Engineer: The target is an insertion element IS402-like domain-containing protein from Candidatus Roizmanbacteria. What surface does the nanobody cover?

Target sequence: MYDITKLVSKKVFEKLIKLLPTPKQQRRGRKRIGKKALLNGILQVLVNGVVWRKVTYCGCGYASCWRYFQELQRRGKLKLI

Starting nanobody: EVQLVESGGGLVQAGDSLRLSCTASGRTFSINFQAWFRQAPGKEREFVSVINWFVGRTDYADSVRGRFSISADSAKNTVYLQMNSLKPEDTAVYYCAVALAGLGSNRRRPSDYDHWGQGTQVTVSS

A model of the two together, with the target as the first chain:
């Protein structure tokens, strides 16, 4: 997984994991992608300014990170980051 | 759609200070970077300063580093540019710009920004 300490402190990362909502299930019966992988990808975008497609090594596909980001936006949760 | 409104420009003397404001409205929730650029007559737009909305990191052009300071008030969707020790060569139209999350690339080029304000004139007389 991309080294999160290059983006934020470990303390900040753990706090965000606790504060952010559980991701919505994308399909019935599919295993839910964990918040750690999704937040890893989102932080690559927000901190480093990379495009979504260049998010790598986060433990999931970039499209999943994009969808969770959109979910956080719709729920008004981007302020927590 | 995001709209940006700059304010705070004016005519000042060399050595004076000014504070510019840039207030964002509309669909502001995906703003990642907010920057100031300036354009003097007959010149290309040049980077002045940028702030990362989510982590608060800032960057400055060498010509203004130590004199200008960028800050943000997320409750008001407003970014400020504090301009101290102004010089005649700081005379320009100052533009606010935003880059949305996930669109990437270098944050110092005008082409890196998705939405722009109309600009506010700053004139520094000697």
């Amino acid at each position: 997984m991309y080294d999160i300490t290059k983006l934020v402190s470990k303390k900040v990362f753990e706090k965000l994991i606790k504060l952010l909502p559980t991701p919505k299930q994308q399909r019935r019966g599919r295993k839910r992608i964990g918040k750690k992988a999704l937040l890893n990808g989102i932080l690559q975008v927000l901190v480093n300014g990379v495009v979504w497609r260049k998010v790598t090594y986060c433990g999931c596909g970039y499209a999943s990170c994009w969808r969770y980001f959109q979910e956080l936006q719709r729920r008004g949760k981007l302020k927590l980051i | 759609e995001v709209q940006l409104v700059e304010s705070g420009g004016g005519l000042v003397q060399a050595g004076d200070s000014l504070r510019l404001s840039c207030t964002a409205s509309g669909r502001t929730f995906s703003i990642n970077f907010q920057a100031w650029f300036r354009q003097a007559p007959g010149k290309e737009r040049e980077f002045v300063s940028v702030i990362n909305w989510f982590v608060g990191r800032t960057d400055y052009a060498d010509s203004v580093r130590g004199r200008f300071s960028i800050s943000a008030d997320s409750a008001k969707n407003t970014v400020y540019l504090q301009m101290n020790s102004l010089k005649p060569e700081d005379t320009a139209v100052y533009y606010c710009a935003v880059a949305l999350a996930g669109l990437g690339s270098n944050r110092r080029r005008p082409s890196d920004y998705d939405h722009w304000g109309q600009g506010t004139q700053v004139t520094v007389s000697s």

Analyst: It covers a hydrophobic helix end at target Leu46 and Val47, the loop running on toward Trp52, and a neighboring helix bearing Phe69 and Gln73. All structures and binding effects here are computed predictions, not experimental measurements. Numbering runs sequentially along each chain, without an antibody scheme. Swaps are always in the binder, and each trial is compared with the baseline, the best design so far.

Engineer: The first trial pairs F54W with L103F. In CDR2, Phe54 rests against target Leu46 and Ile81; in CDR3, Leu103 grazes target Val51.

Analyst: Computed binding goes down sharply, and no reliable pose emerges. Both side chains grow, so crowding is plausible, though either could be responsible.

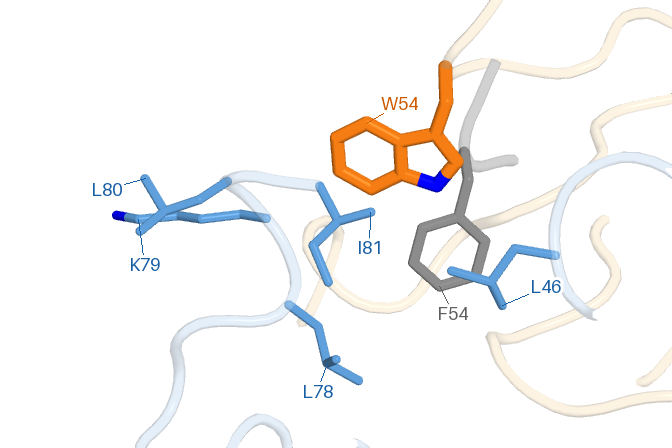
F54W near target Leu46 and Ile81, with the old side chain gray, the new one orange and target residues blue. The close-ups each come from a single predicted structure, whose polar contacts are dashed; only those that persist from model to model count as bonds in the text.

Engineer: What about N32L and F33R in CDR1? Asn32 touches target Leu46 and hydrogen-bonds to its backbone, while Phe33 lies over target Gly49.

Analyst: The pair is predicted to be harmful, with the pose left uncertain. Removing a hydrogen-bonding group and replacing a flat ring with a charge could each cost something.

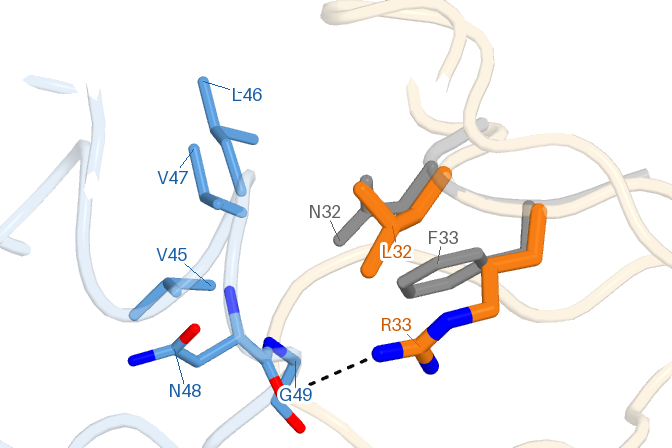
N32L and F33R beside target Leu46 and Gly49.

Engineer: Next are S30K and N32S. Ser30 brushes target Phe69 and Gln73, and Asn32 holds target Leu46.

Analyst: These are expected to hurt badly. The binder has no dependable placement; perhaps serine is too short to reach the leucine, or lysine fits poorly beside the aromatic ring.

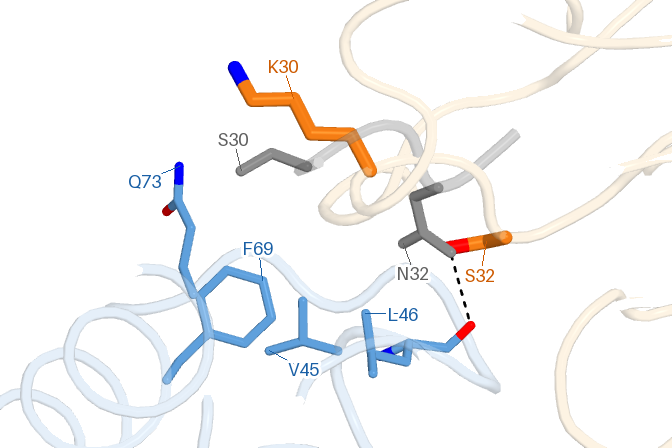
S30K and N32S with target Leu46, Phe69 and Gln73.

Engineer: And F29L with R57H? Phe29 leans on target Gln73, while Arg57 skims target Lys6, Leu7 and Val47.

Analyst: They are predicted to be harmless, without any gain, so the baseline stays. Leu29 just reaches target Leu78, and His57 grazes target Val47. The ring at position 29 appears dispensable.

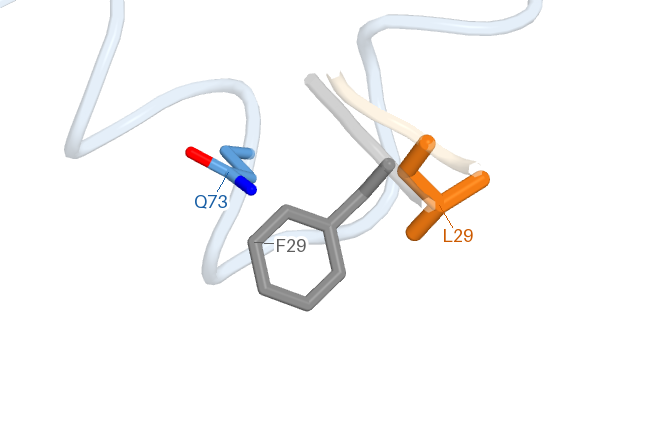
F29L next to target Gln73.

Engineer: In CDR3, A101G comes with G104I. Ala101 contacts target Phe69, and Gly104 lightly touches target Gly49, Val50 and Val51.

Analyst: That combination is computed to be strongly unfavorable and yields no trustworthy pose. Glycine removes the methyl group facing the target's ring, while isoleucine may be too bulky so near the target loop.

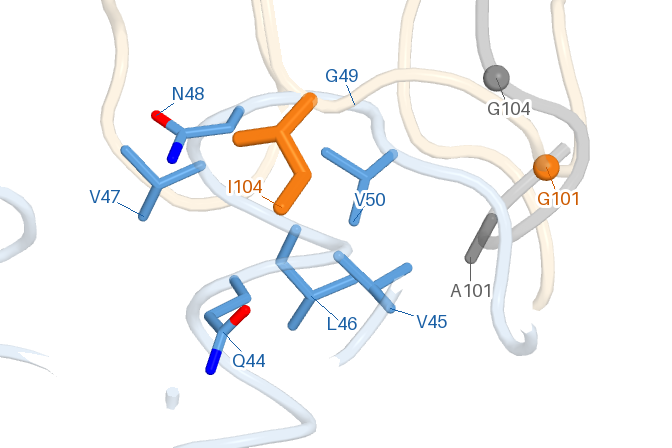
A101G and G104I overlaid on the baseline pose, near target Gly49 and Val50.

Engineer: How do N52V and V55D fare? Asn52 hydrogen-bonds to the backbone of target Leu46, and Val55 brushes target Val47.

Analyst: They are predicted to diminish binding greatly, and the pose is unresolved. Valine's side chain cannot supply that hydrogen bond, and aspartate brings charge toward a hydrophobic neighbor. Either might explain it.

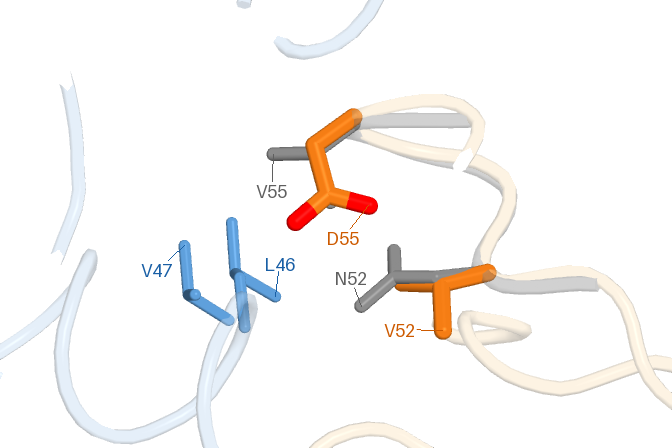
N52V and V55D overlaid on the baseline pose, beside target Leu46 and Val47.

Engineer: Then S30N and S105D. Ser30 has only glancing contact with target Phe69 and Gln73, as Ser105 does with target Gly49.

Analyst: Computed binding goes up, and both swaps enter the baseline. Asn30 settles against target Phe69, Asp105 forms a salt bridge with target Lys54, and binder Ala101 gains a backbone hydrogen bond to target Trp52. Charge pairing and closer packing probably both contribute, though their shares are unknown.

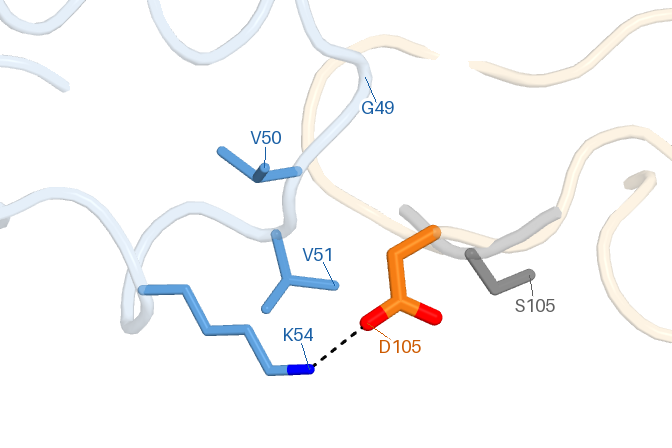
S105D with target Gly49, Val51 and Lys54.

Engineer: On that baseline, what about N32V and L103V? Asn32 still bonds to target Leu46, and Leu103 grazes target Val51.

Analyst: A large loss of binding is predicted, with no settled pose. Valine branches close to the backbone, which may fit poorly in either loop.

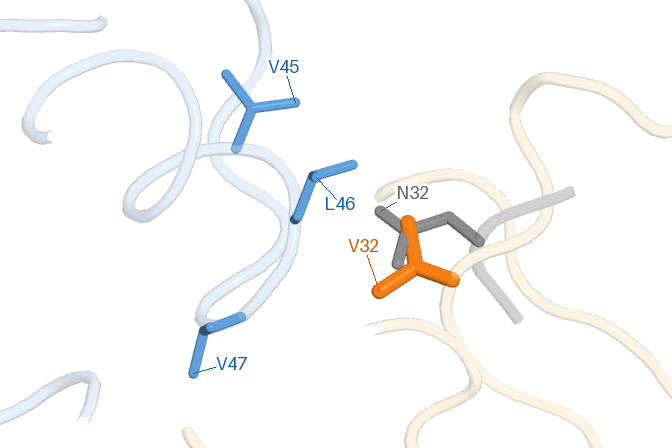
N32V beside target Val45, Leu46 and Val47.

Engineer: Now F54I with G104R. Phe54 covers target Leu46 and Ile81, and Gly104 skims the target loop from Gly49 to Val51.

Analyst: This is predicted to be very harmful. Without a reliable pose the cause is open, but isoleucine lacks the ring's broad face, and arginine needs far more room than glycine.

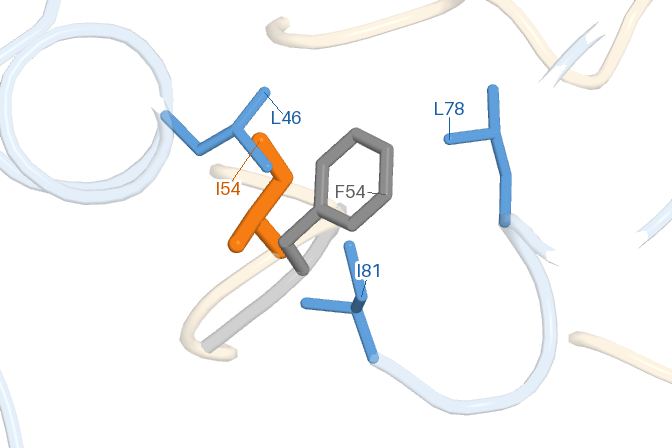
F54I overlaid on the baseline pose, with target Leu46, Leu78 and Ile81.

Engineer: What do F29D and D114H do? Phe29 sits against target Gln73, and Asp114 in CDR3 makes no lasting target contact.

Analyst: Together they are predicted to boost binding, and both carry forward. Asp29 hydrogen-bonds to target Gln73 and lies against it and target Leu78. A carboxylate can accept a bond from the glutamine amide, which plausibly helps. His114 also stays off the target, so contacts cannot explain any part it plays.

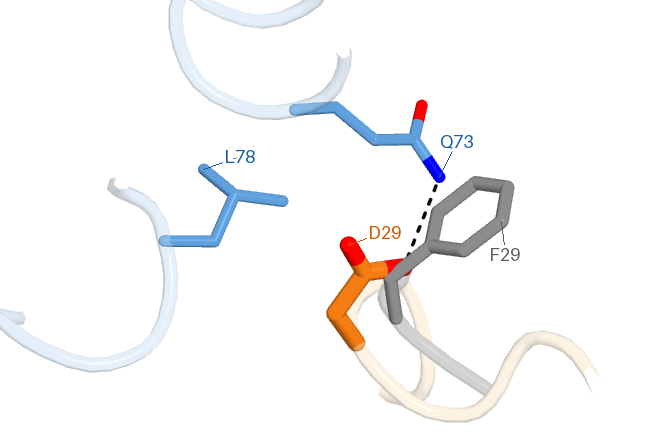
F29D with target Gln73 and Leu78.

Engineer: Next, N32M and G104W. Asn32 has its bond and contact with target Leu46; Gly104 lies lightly along target Gly49 to Val51.

Analyst: Computed binding drops steeply, and the placement becomes uncertain. Tryptophan follows isoleucine and arginine as a large residue at 104 in a losing pair, suggesting limited space, though methionine may share the blame.

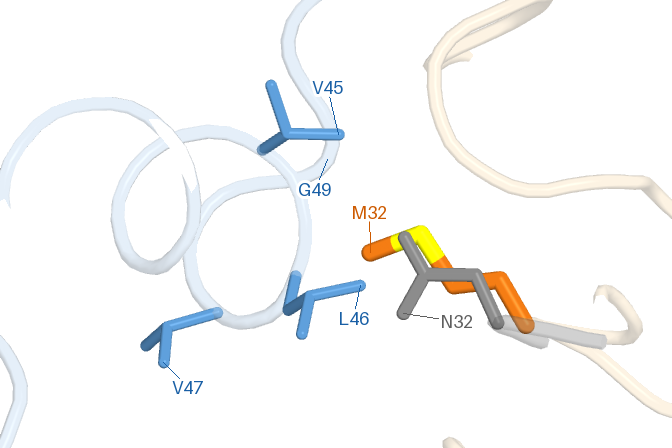
N32M near target Leu46, Val47 and Gly49.

Engineer: And N32L with G104A, starting from those same contacts at target Leu46 and the target loop?

Analyst: This pair is expected to help, and it becomes the baseline. Leu32 keeps the contact with target Leu46 without the hydrogen bond, and Ala104 grazes target Gly49 and Val51. Binder Phe54 gains target Leu43 and Val47, and binder Asn30 gains target Gln73, while binder Asn52 loses a bond to the target Val47 backbone. Better hydrophobic packing may outweigh the lost bonds. The earlier N32L setback may therefore reflect F33R, although the baseline has changed too.

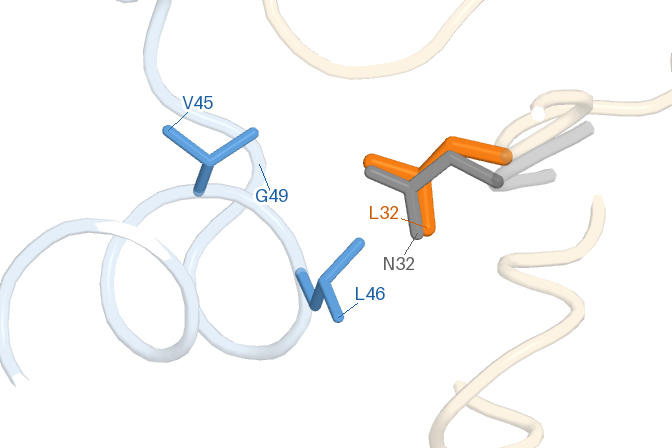
N32L beside target Val45, Leu46 and Gly49.

Engineer: What about F33L and V55M? Phe33 covers target Gly49, and Val55 now rests on target Val47.

Analyst: They are computed to be highly unfavorable. Met55 keeps its contact, but Leu33 has no steady hold on the target. Glycine leaves backbone exposed for a flat ring to cover, so losing that ring is the likelier cause.

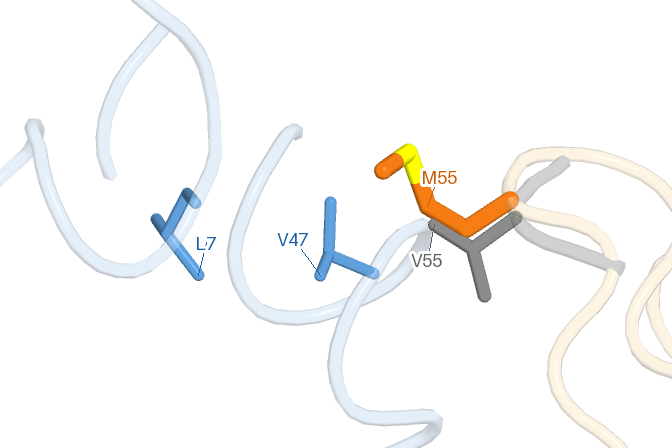
V55M with target Leu7 and Val47.

Engineer: Then D29P and N30L. Asp29 bonds to target Gln73 and touches target Leu78, while Asn30 contacts target Phe69 and Gln73.

Analyst: The swaps are predicted to diminish binding. Pro29 loses steady contact, and Leu30 retains only target Phe69. Both let go of the glutamine, which probably suits the shorter-range polar pairing of the baseline better.

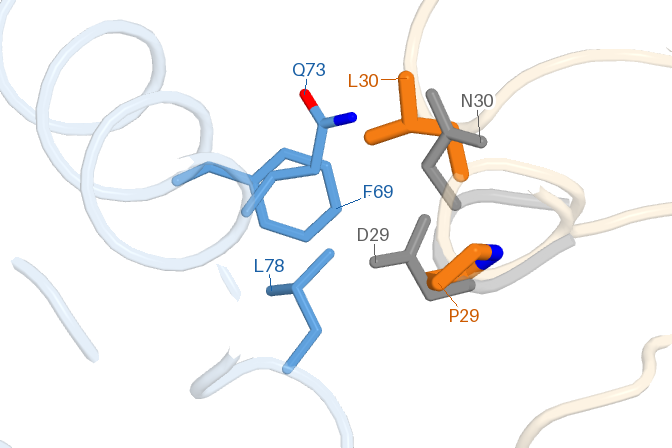
D29P and N30L near target Phe69, Gln73 and Leu78.

Engineer: How about L103D with D105S? Leu103 now lies against target Trp66; Asp105 touches target Val51 and pairs with target Lys54.

Analyst: These are expected to hurt. Asp103 merely brushes target Val51, Ser105 skims target Gly49 and Val51, and binder Phe54 loses target Leu43 and Val47. Moving the acid apparently sacrifices both the salt bridge and a hydrophobic contact.

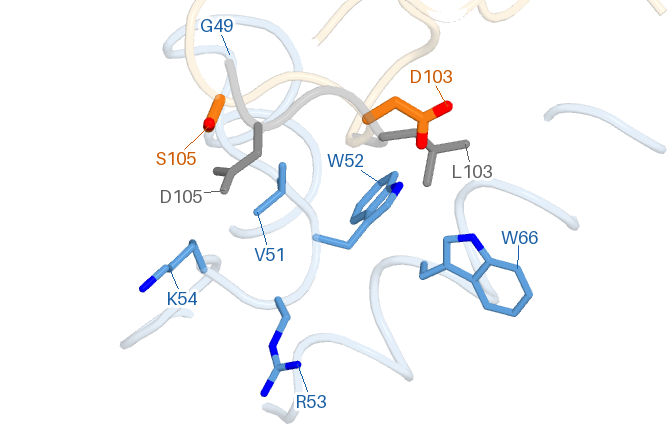
L103D and D105S with target Val51, Lys54 and Trp66.

Engineer: Next come L32Y and F54L. Leu32 contacts target Leu46, and Phe54 spans target Leu43, Leu46, Val47 and Ile81.

Analyst: Computed binding falls a long way, leaving no credible pose. Tyrosine may crowd the shared leucine, while Leu54 may cover too little of the patch.

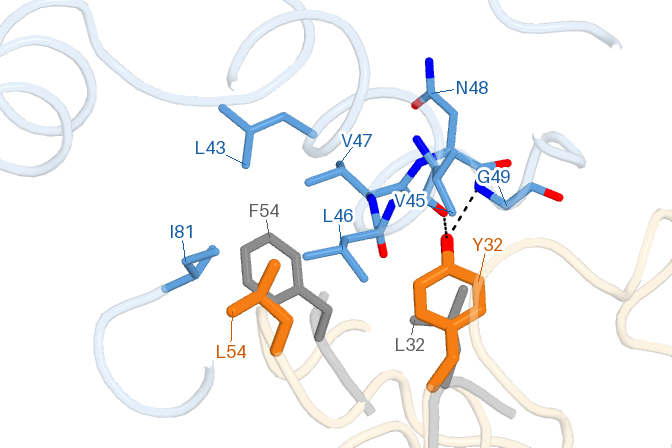
L32Y and F54L around target Leu43, Leu46, Val47 and Ile81.

Engineer: And F33R with D105N? Phe33 lies on target Gly49, and Asp105 has its contact with target Val51 and bridge to target Lys54.

Analyst: The result is predicted to be severely harmful. Arg33 only grazes target Gly49. Asn105 still touches target Val51 and bonds to its backbone, but the salt bridge is gone. Binder Asn30 loses target Gln73, and binder Phe54 loses target Leu43 and Val47. A neutral amide seemingly cannot make up for losing both ring and charge.

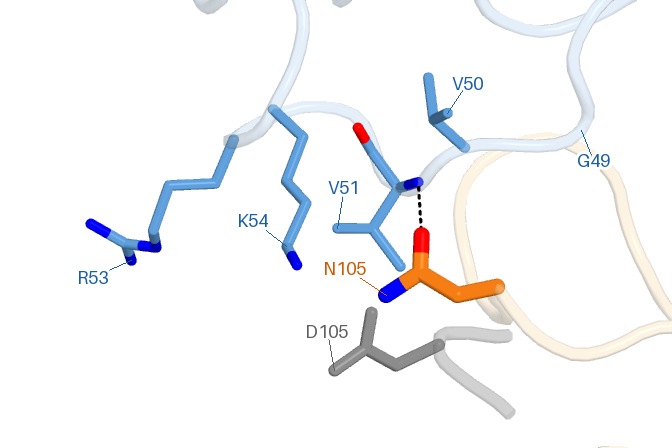
D105N with target Val51, Arg53 and Lys54.

Engineer: What about D29E and F33V? Asp29 bonds to target Gln73 and touches target Leu78; Phe33 covers target Gly49.

Analyst: They are expected to hurt considerably. Glu29 keeps both neighbors but lacks the hydrogen bond, and Val33 loses steady contact. Binder Asp105 gains target Val50 and binder Arg107 bonds to the target Gly49 backbone, yet binder Phe54 loses target Leu43, Val47 and Ile81. The longer acid or the missing ring may shift the binder off the hydrophobic patch.

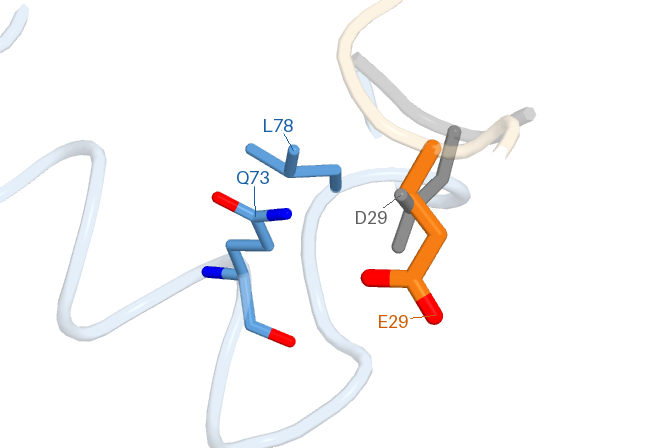
D29E beside target Gln73 and Leu78.

Engineer: Which design comes out best overall?

Analyst: The one carrying F29D, S30N, N32L, G104A, S105D and D114H. Its predicted binding is far better than the starting design's, and its modelled interface is confident.

Final nanobody: EVQLVESGGGLVQAGDSLRLSCTASGRTDNILFQAWFRQAPGKEREFVSVINWFVGRTDYADSVRGRFSISADSAKNTVYLQMNSLKPEDTAVYYCAVALAGLADNRRRPSDYHHWGQGTQVTVSS

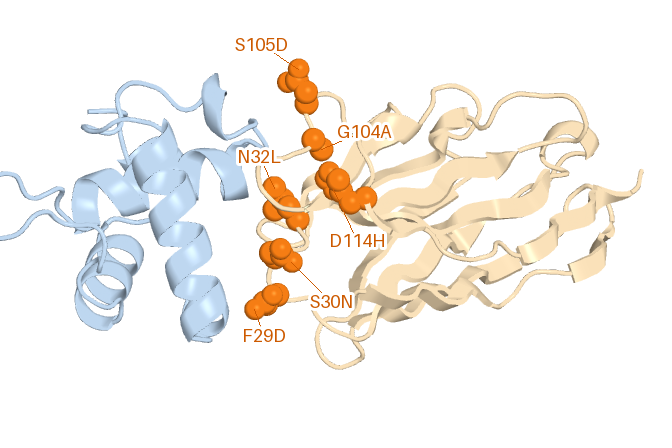
The final complex, with the target pale blue, the binder pale orange and side chains that differ from the start as orange spheres.

Engineer: So what does this target want from a binder?

Analyst: The predictions favor hydrophobic cover around target Leu46 and Val47, supplied by binder Leu32, Phe54 and Val55, with binder Phe33 flat over target Gly49 and binder Leu103 against target Trp66. Short polar residues suit the edges: binder Asp29 and Asn30 at target Gln73, and binder Asp105 opposite target Lys54.

Hydrogen bonds to the target backbone complete the modelled interface. Binder Asn52, Arg57 and Arg107 reach target Leu46, Val47 and Asn48 respectively, although the early swap at 57 is tolerated. Binder Ala101 and Gly102 use their own backbones to hold target Trp52.

Because the swaps come in pairs, individual preferences remain inferences. Still, the predictions favor keeping both binder phenylalanines at 33 and 54, and avoiding anything bulky at 104, the loss of negative charge at 105, or changes at 29 that give up the bond to target Gln73.